# Editing a minibinder against the ribosomal silencing factor RsfS

A tryptophan on one strand marks this site on RsfS, a ribosomal silencing factor from Bacteroidota. The site also includes a loop isoleucine, two neighboring tyrosines on a helix and several acidic side chains. A 90-residue minibinder faces it, mainly with helices 3 and 4. Every structure and binding outcome here comes from computational prediction, and none is measured.

Target sequence: MEKTEKLVDTIIKGVQEKKGEEIVVINLTEIEGAIAKYFVICQGNSPTQVEAIASSIGDIVRESLHEKPIHVAGLGNNQWVAIDFSDVLVHVFLPETRTYYNLEMLWEDAKLTKIPNLD

Starting binder: MSAREILEKYGSEEALEFLELYEELIEYVRENAKDFGDEEVRREIARMYLELIGKSIEINAEFPDNEEIREALAEFLKELVKEIREEVKQ

Predicted complex (target, then binder):
């Protein structure tokens, strides 16, 4: 498994650890003009859960892969948190905010994989 | 009313900084997109994109139920992605 795909898998585990939902992985590796190799988009149902998901992602990536994000935006308010891992960009949204910005549509020609919610 | 005019109407510090950053990013893309295969150029575009996302998040938090602002931000992000992809293809 390539390093970037391992990072995506680790991020997904971090989301699931805090019961993040509606996880979508956008594979941009064949898209010209893509600013990253993957997007991971998910949601939490409250600002508190959004923050917990974002923190969980940072923690598990640091613990498992010894990597940290280059940048994080949106912590504190927690309606929309973006996490930059260079090759992978993560967005953690409240549901209404996610629907409104609809980032998935900006890359609709890319391969999208929906990850089932787990208990 | 254009997305730019909407952000100017509300005129918060974050909205005005968004507009400045958007113009800087578009200019950088137009000047450098042919070198997008260069990792340094790609990462610089990505860095500025993420900074713009951060401003969008702040503006959204400042005006959480404002449909005009959400539409303007969504339009700017859509146009940005379109511009990056078009300039990279040349």

Each mutant is made from, and compared with, the reference: the best design so far, initially the starting binder. Target residues are labelled as such, and all others belong to the binder.

1. Q: R70, on helix 4, forms a salt bridge with target E96 and rests against target Y100. What does R70K do? A: Predicted stability is about the same, so the reference stays. Lysine lies against target Y100 and Y101 without the bridge, which suggests that this charge pair is dispensable.

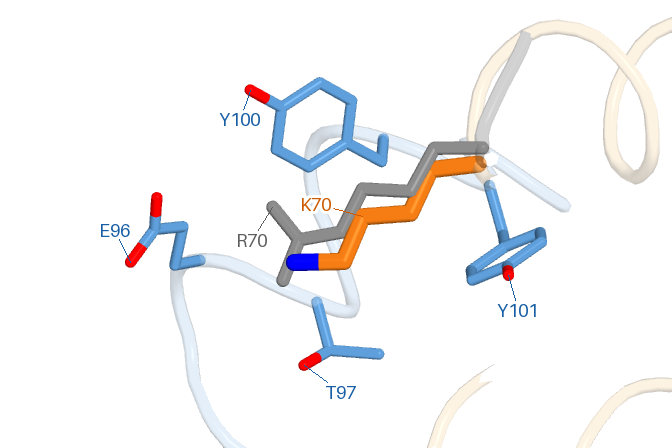
R70K is shown near target E96, Y100 and Y101, with the old side chain gray, the new one orange and target residues blue. Throughout, dashed lines are the polar contacts of just the one model drawn; the text goes by what most predictions agree on, which may be fewer bonds.

2. Q: S56, on helix 3, touches target W80, while E71, on helix 4, grazes target Y100. How do S56N and E71F fare? A: The model finds little difference, and neither is kept. N56 hydrogen-bonds to target Y101 and the F71 backbone to target Y100. N60 loses contacts with target Q79 and Y101, perhaps cancelling the gains.

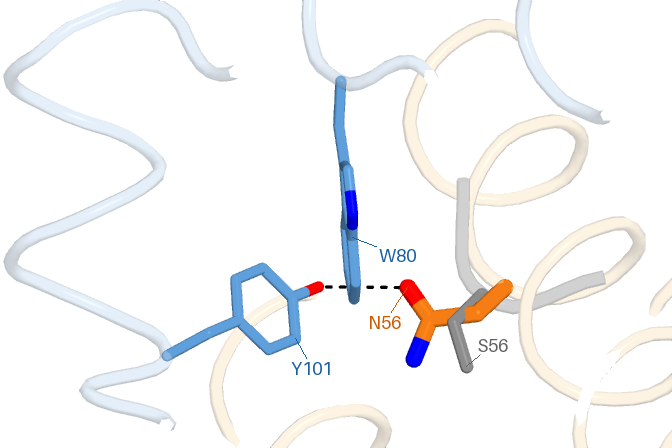
S56N is shown with target W80 and Y101.

3. Q: I57, on helix 3, sits against target A73 and W80. What follows from I57V? A: The edit is predicted to stabilize the complex, and this mutant becomes the reference. Valine meets target G74 and N77 instead, while F36 and I45 gain contact with target I35, and Y49 with target L89. Removing one carbon may let the helix settle better along its length.

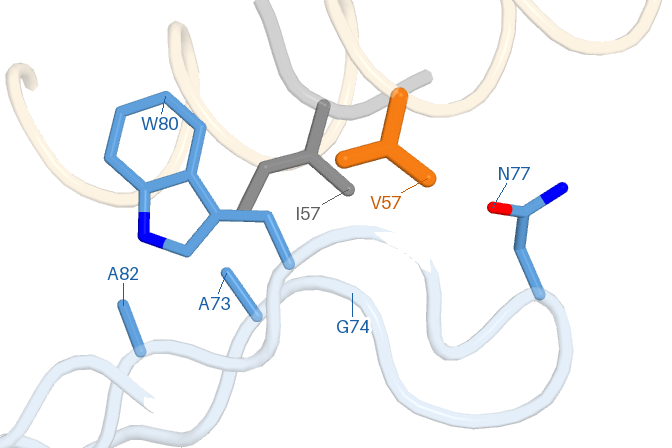
I57V appears among target A73, G74, N77 and W80.

4. Q: L73, on helix 4, only brushes target Y101. What happens with L73Q? A: It is predicted to destabilize the complex and is dropped. Glutamine makes equally little contact, while K78 loses its hold on target Y100 and Y101. A polar group here may disturb the binder's own packing.

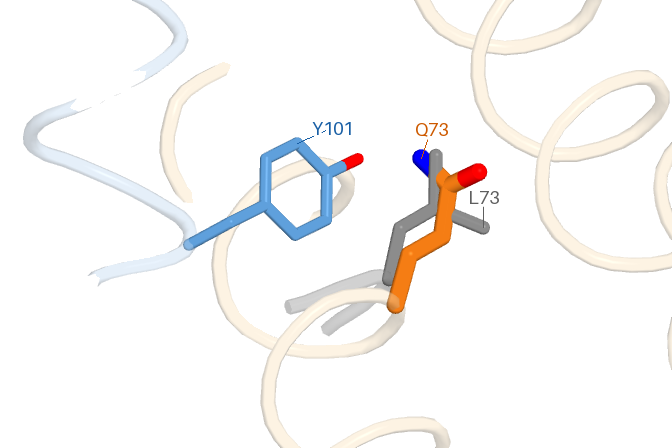
L73Q is drawn beside target Y101.

5. Q: L50, on helix 3, contacts target H71, A73, A82, D84 and L89, and R70 bonds with target E96 and Y100. What about L50I with R70K? A: The pair is neutral in the prediction and is set aside. I50 retains only target H71, and K70 only packing against target Y100. The contacts do not explain why these losses cost so little.

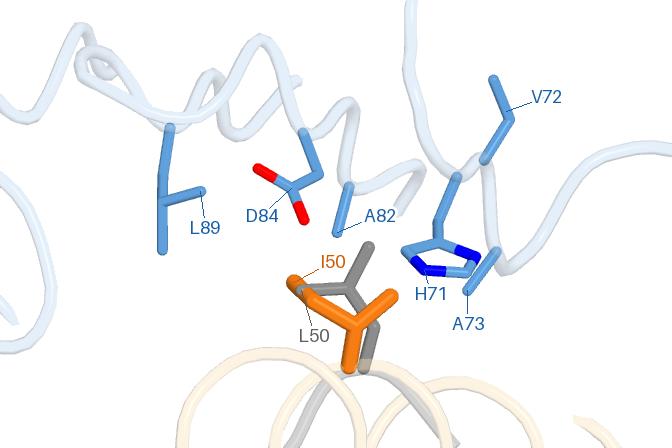
L50I is shown with target H71, A73, A82, D84 and L89.

6. Q: A46, on helix 3, touches target I35, and E67, on helix 4, hydrogen-bonds to target Y100. What do A46W and E67Y bring? A: Together they are predicted to destabilize the complex greatly, so the reference stands. W46 reaches target I35, A36, F39, S86 and L89, and Y67 bonds to target E96, but the binder shifts and Y49 and L50 lose packing. The bulky indole may act as a wedge, though E67Y could share the blame.

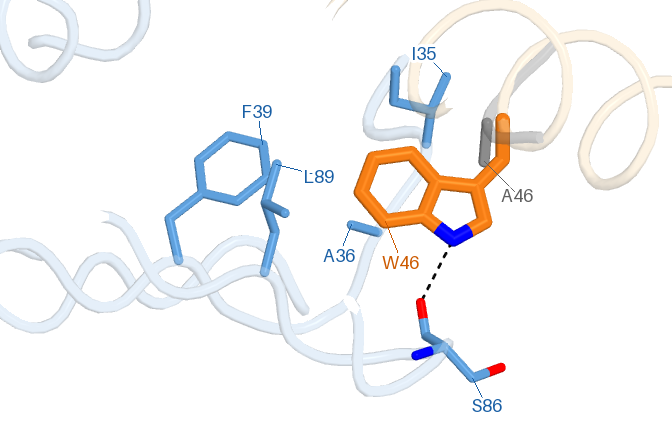
A46W is shown near target I35, F39, S86 and L89, with the old binder laid onto the new pose.

7. Q: On helix 3, E39 skims target S86, and Y49 leans on target I35 and L89. How does the complex respond to E39Q and Y49N? A: Its computed stability hardly moves, and the edits are left behind. Q39 still skims target S86, and N49 keeps only slight contact with target I35. The ring at 49 seems nonessential.

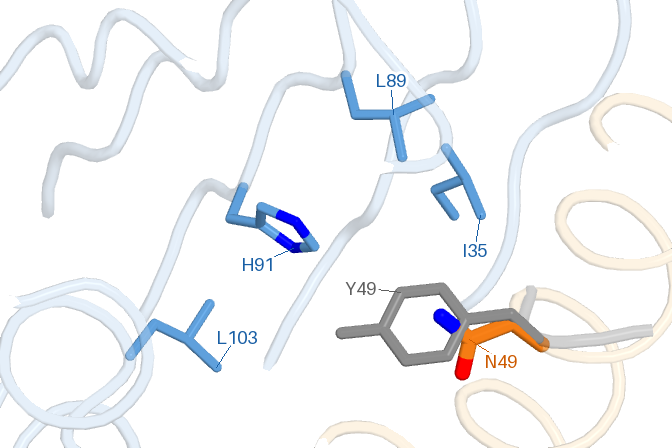
Y49N appears with target I35, L89, H91 and L103.

8. Q: R47, also on helix 3, lightly touches target H71, and Y49 meets target I35 and L89. What comes of R47S with Y49F? A: This combination is predicted to destabilize the complex and is discarded. S47 has no lasting contact, F49 keeps only target I35, and R70 and K78 lose hydrogen bonds to target Y100. Since position 49 tolerates asparagine, suspicion falls on R47S, but neither edit is tested alone.

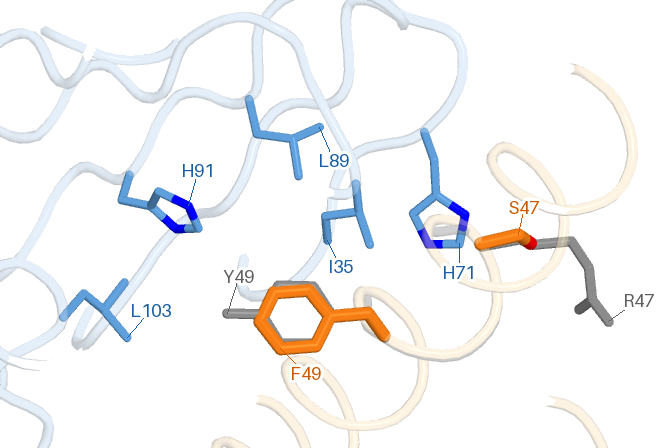
Y49F and R47S are drawn with target I35, H71 and L89.

9. Q: F36, in a binder loop, covers target G33, A34 and I35. What is the effect of F36L? A: No real change is predicted, so F36 remains. Leucine reaches only target G33, but R42 gains backbone partners in target I35 and S86, which may compensate.

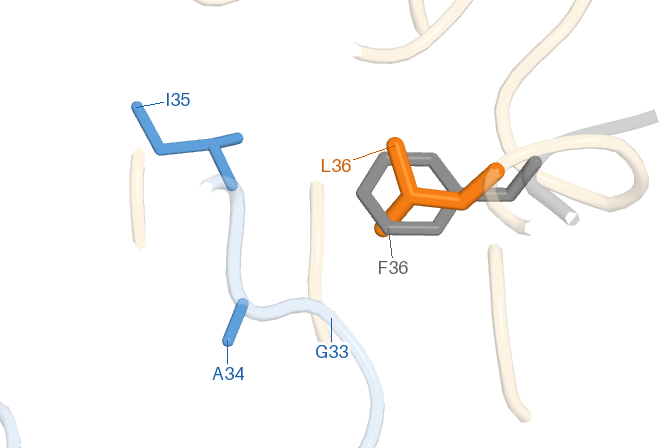
F36L is shown beside target G33, A34 and I35.

10. Q: R43, on helix 3, now just grazes target I70 and S86, while E67 hydrogen-bonds to target Y100. Where do R43L and E67D lead? A: They are predicted to destabilize the complex, and neither is retained. L43 rests on target S86, and D67 bonds to target Y100 through its backbone. R70 and K78 lose their bonds to that tyrosine. Those losses, or the removal of a positive charge near target acids, may be responsible.

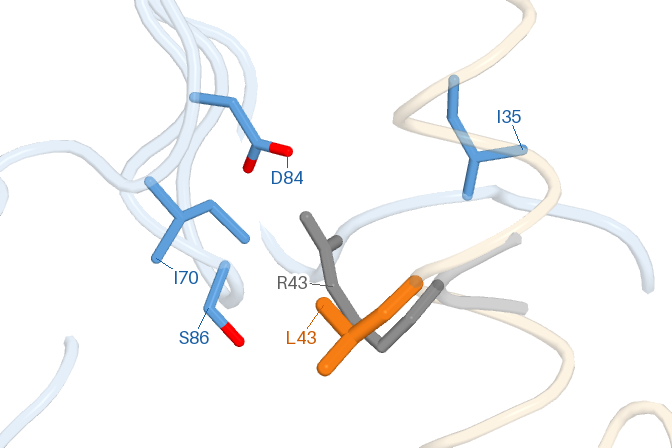
R43L appears among target I35, I70, D84 and S86.

11. Q: L50 spans the target strands at H71, A73, A82, D84 and L89. What does L50I do alone? A: Modelled stability stays level, and leucine is retained. Isoleucine again touches only target H71, suggesting that a similar hydrophobic side chain can serve without leucine's reach.

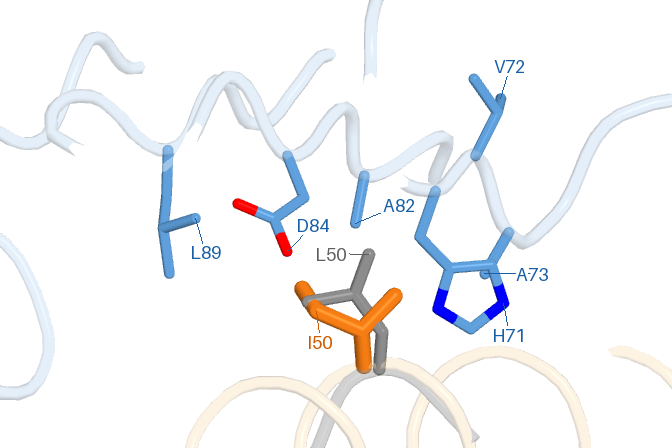
L50I is drawn against target H71, V72, A73, A82, D84 and L89.

12. Q: A46 touches target I35, and S56 now makes only faint contact with target W80 and Y101. How do A46R and S56I fare? A: The pair is predicted to stabilize the complex, and both edits join the reference. R46 forms a salt bridge with target D84, bonds to the backbone of target I35 and lies along target I35, S86 and L89. I56 packs against target W80 and Y101. A flexible chain with a charged tip plausibly suits the first patch, and a hydrocarbon the two rings, but their contributions cannot be separated.

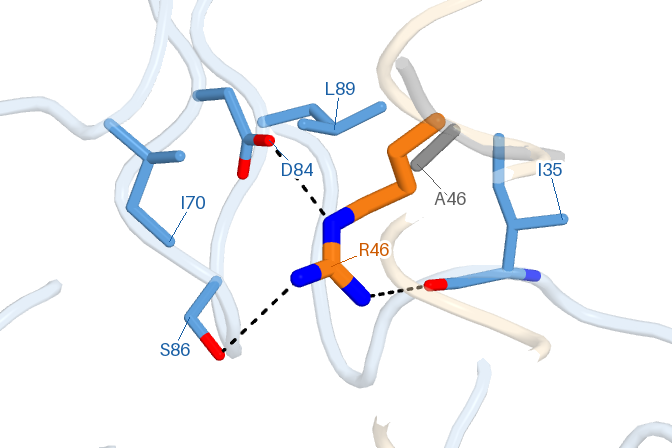
A46R is shown with target I35, D84, S86 and L89.

13. Q: N60, on helix 3, hydrogen-bonds to target Y101, and L77, on helix 4, contacts target W80 and Y101. What about N60R with L77F? A: The prediction is essentially a tie, so the reference holds. R60 bonds to target Q79 and pairs with target E96, while F77 adds target L103 and L106. Extra contacts evidently need not improve the predicted fit.

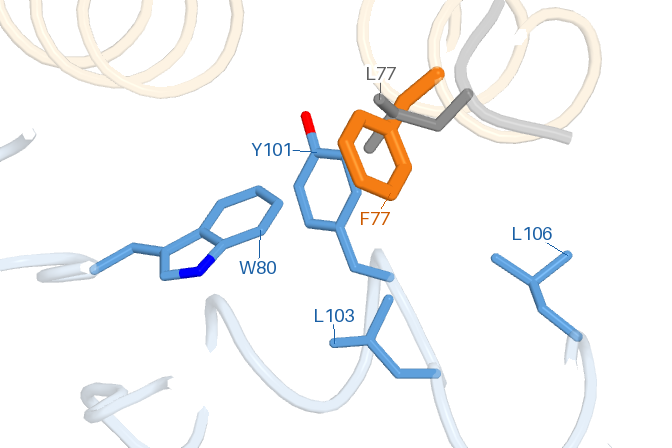
L77F appears with target W80, Y101, L103 and L106.

14. Q: K82, on helix 4, has no consistent contact with the target. What does K82R change? A: It leaves predicted stability much as it is and is not adopted. Arginine keeps the charge and likewise finds no partner, which probably explains the result.

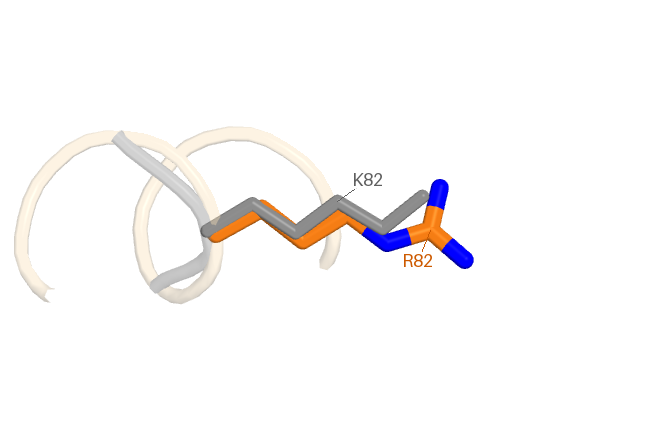
K82R is shown with no target residue close enough to draw.

15. Q: In the current reference, R70 still pairs with target E96 and rests on target Y100. How does R70K behave here? A: The computed outcome is about even, and arginine stays. Lysine preserves both interactions, so either positive side chain seems to serve.

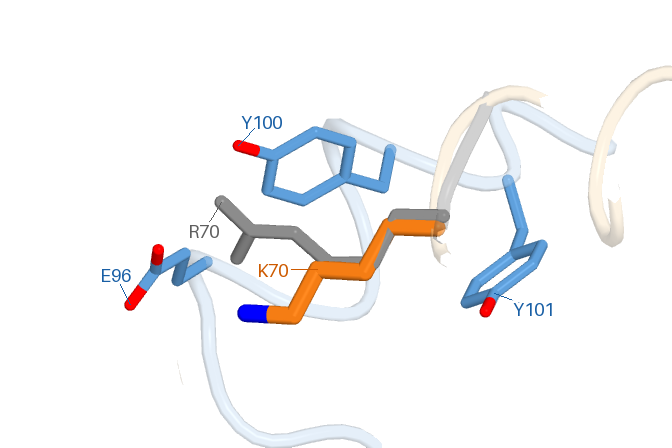
R70K is drawn with target E96, Y100 and Y101.

16. Q: G37, in a loop, has no regular target partner, while R70 engages target E96 and Y100. What if G37A accompanies R70K? A: The complex is predicted to be about as stable as before, and neither edit carries forward. A37 gains no contact and K70 keeps both partners, so the interface appears undisturbed.

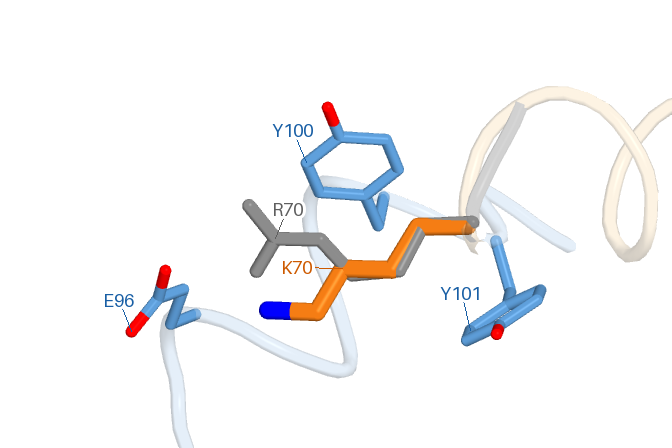
R70K is seen in this mutant beside target E96, Y100 and Y101.

17. Q: R46 engages target I35, D84, S86 and L89, and L73 now rests against target Y101. What results from R46M and L73W? A: These edits are predicted to destabilize the complex severely and are rejected. M46 touches target I35, A36, D84 and L89 but makes neither the salt bridge nor the backbone hydrogen bond. W73 meets target Y101, while I56 and A74 lose it. Missing polar bonds and crowding at the tyrosine may both contribute.

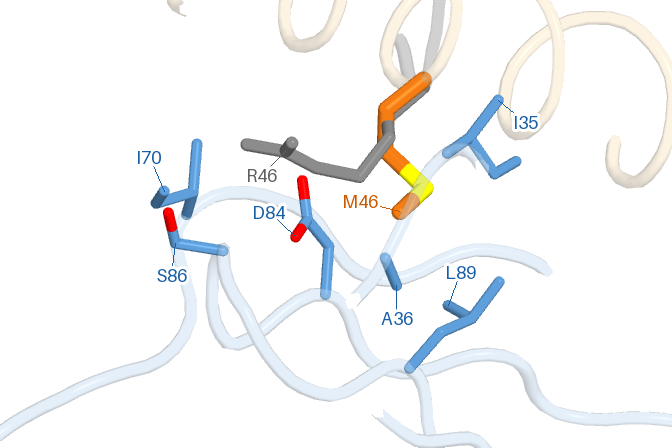
R46M appears among target I35, A36, D84 and L89.

The best design is mutant 12, which carries A46R, S56I and I57V. Together these edits are predicted to stabilize the complex greatly relative to the start.

Final binder: MSAREILEKYGSEEALEFLELYEELIEYVRENAKDFGDEEVRREIRRMYLELIGKIVEINAEFPDNEEIREALAEFLKELVKEIREEVKQ

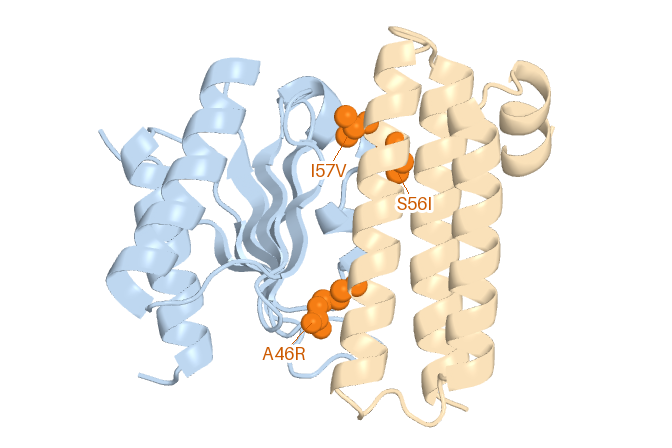
The final complex is shown with the target pale blue, the binder pale orange and side chains that differ from the start as orange spheres.

On helix 3, the predictions favor arginine at 46, reaching target D84 and the backbone of target I35, together with isoleucine at 56 against target W80 and Y101. They prefer valine to isoleucine at 57. Hydrophobic L50 and I53 cover the target strands. On helix 4, L73, A74 and L77 meet target Y101, V81 meets target W107, and R85 pairs with target D109, although several of these positions are never varied. Position 70 accepts arginine or lysine, and positions 36, 49 and 50 allow some substitution.

The predictions argue against glutamine at 73. With less certainty, because the edits come in pairs, they also disfavor tryptophan at 46 or 73, replacing E67, and giving up the arginines at 43, 46 or 47.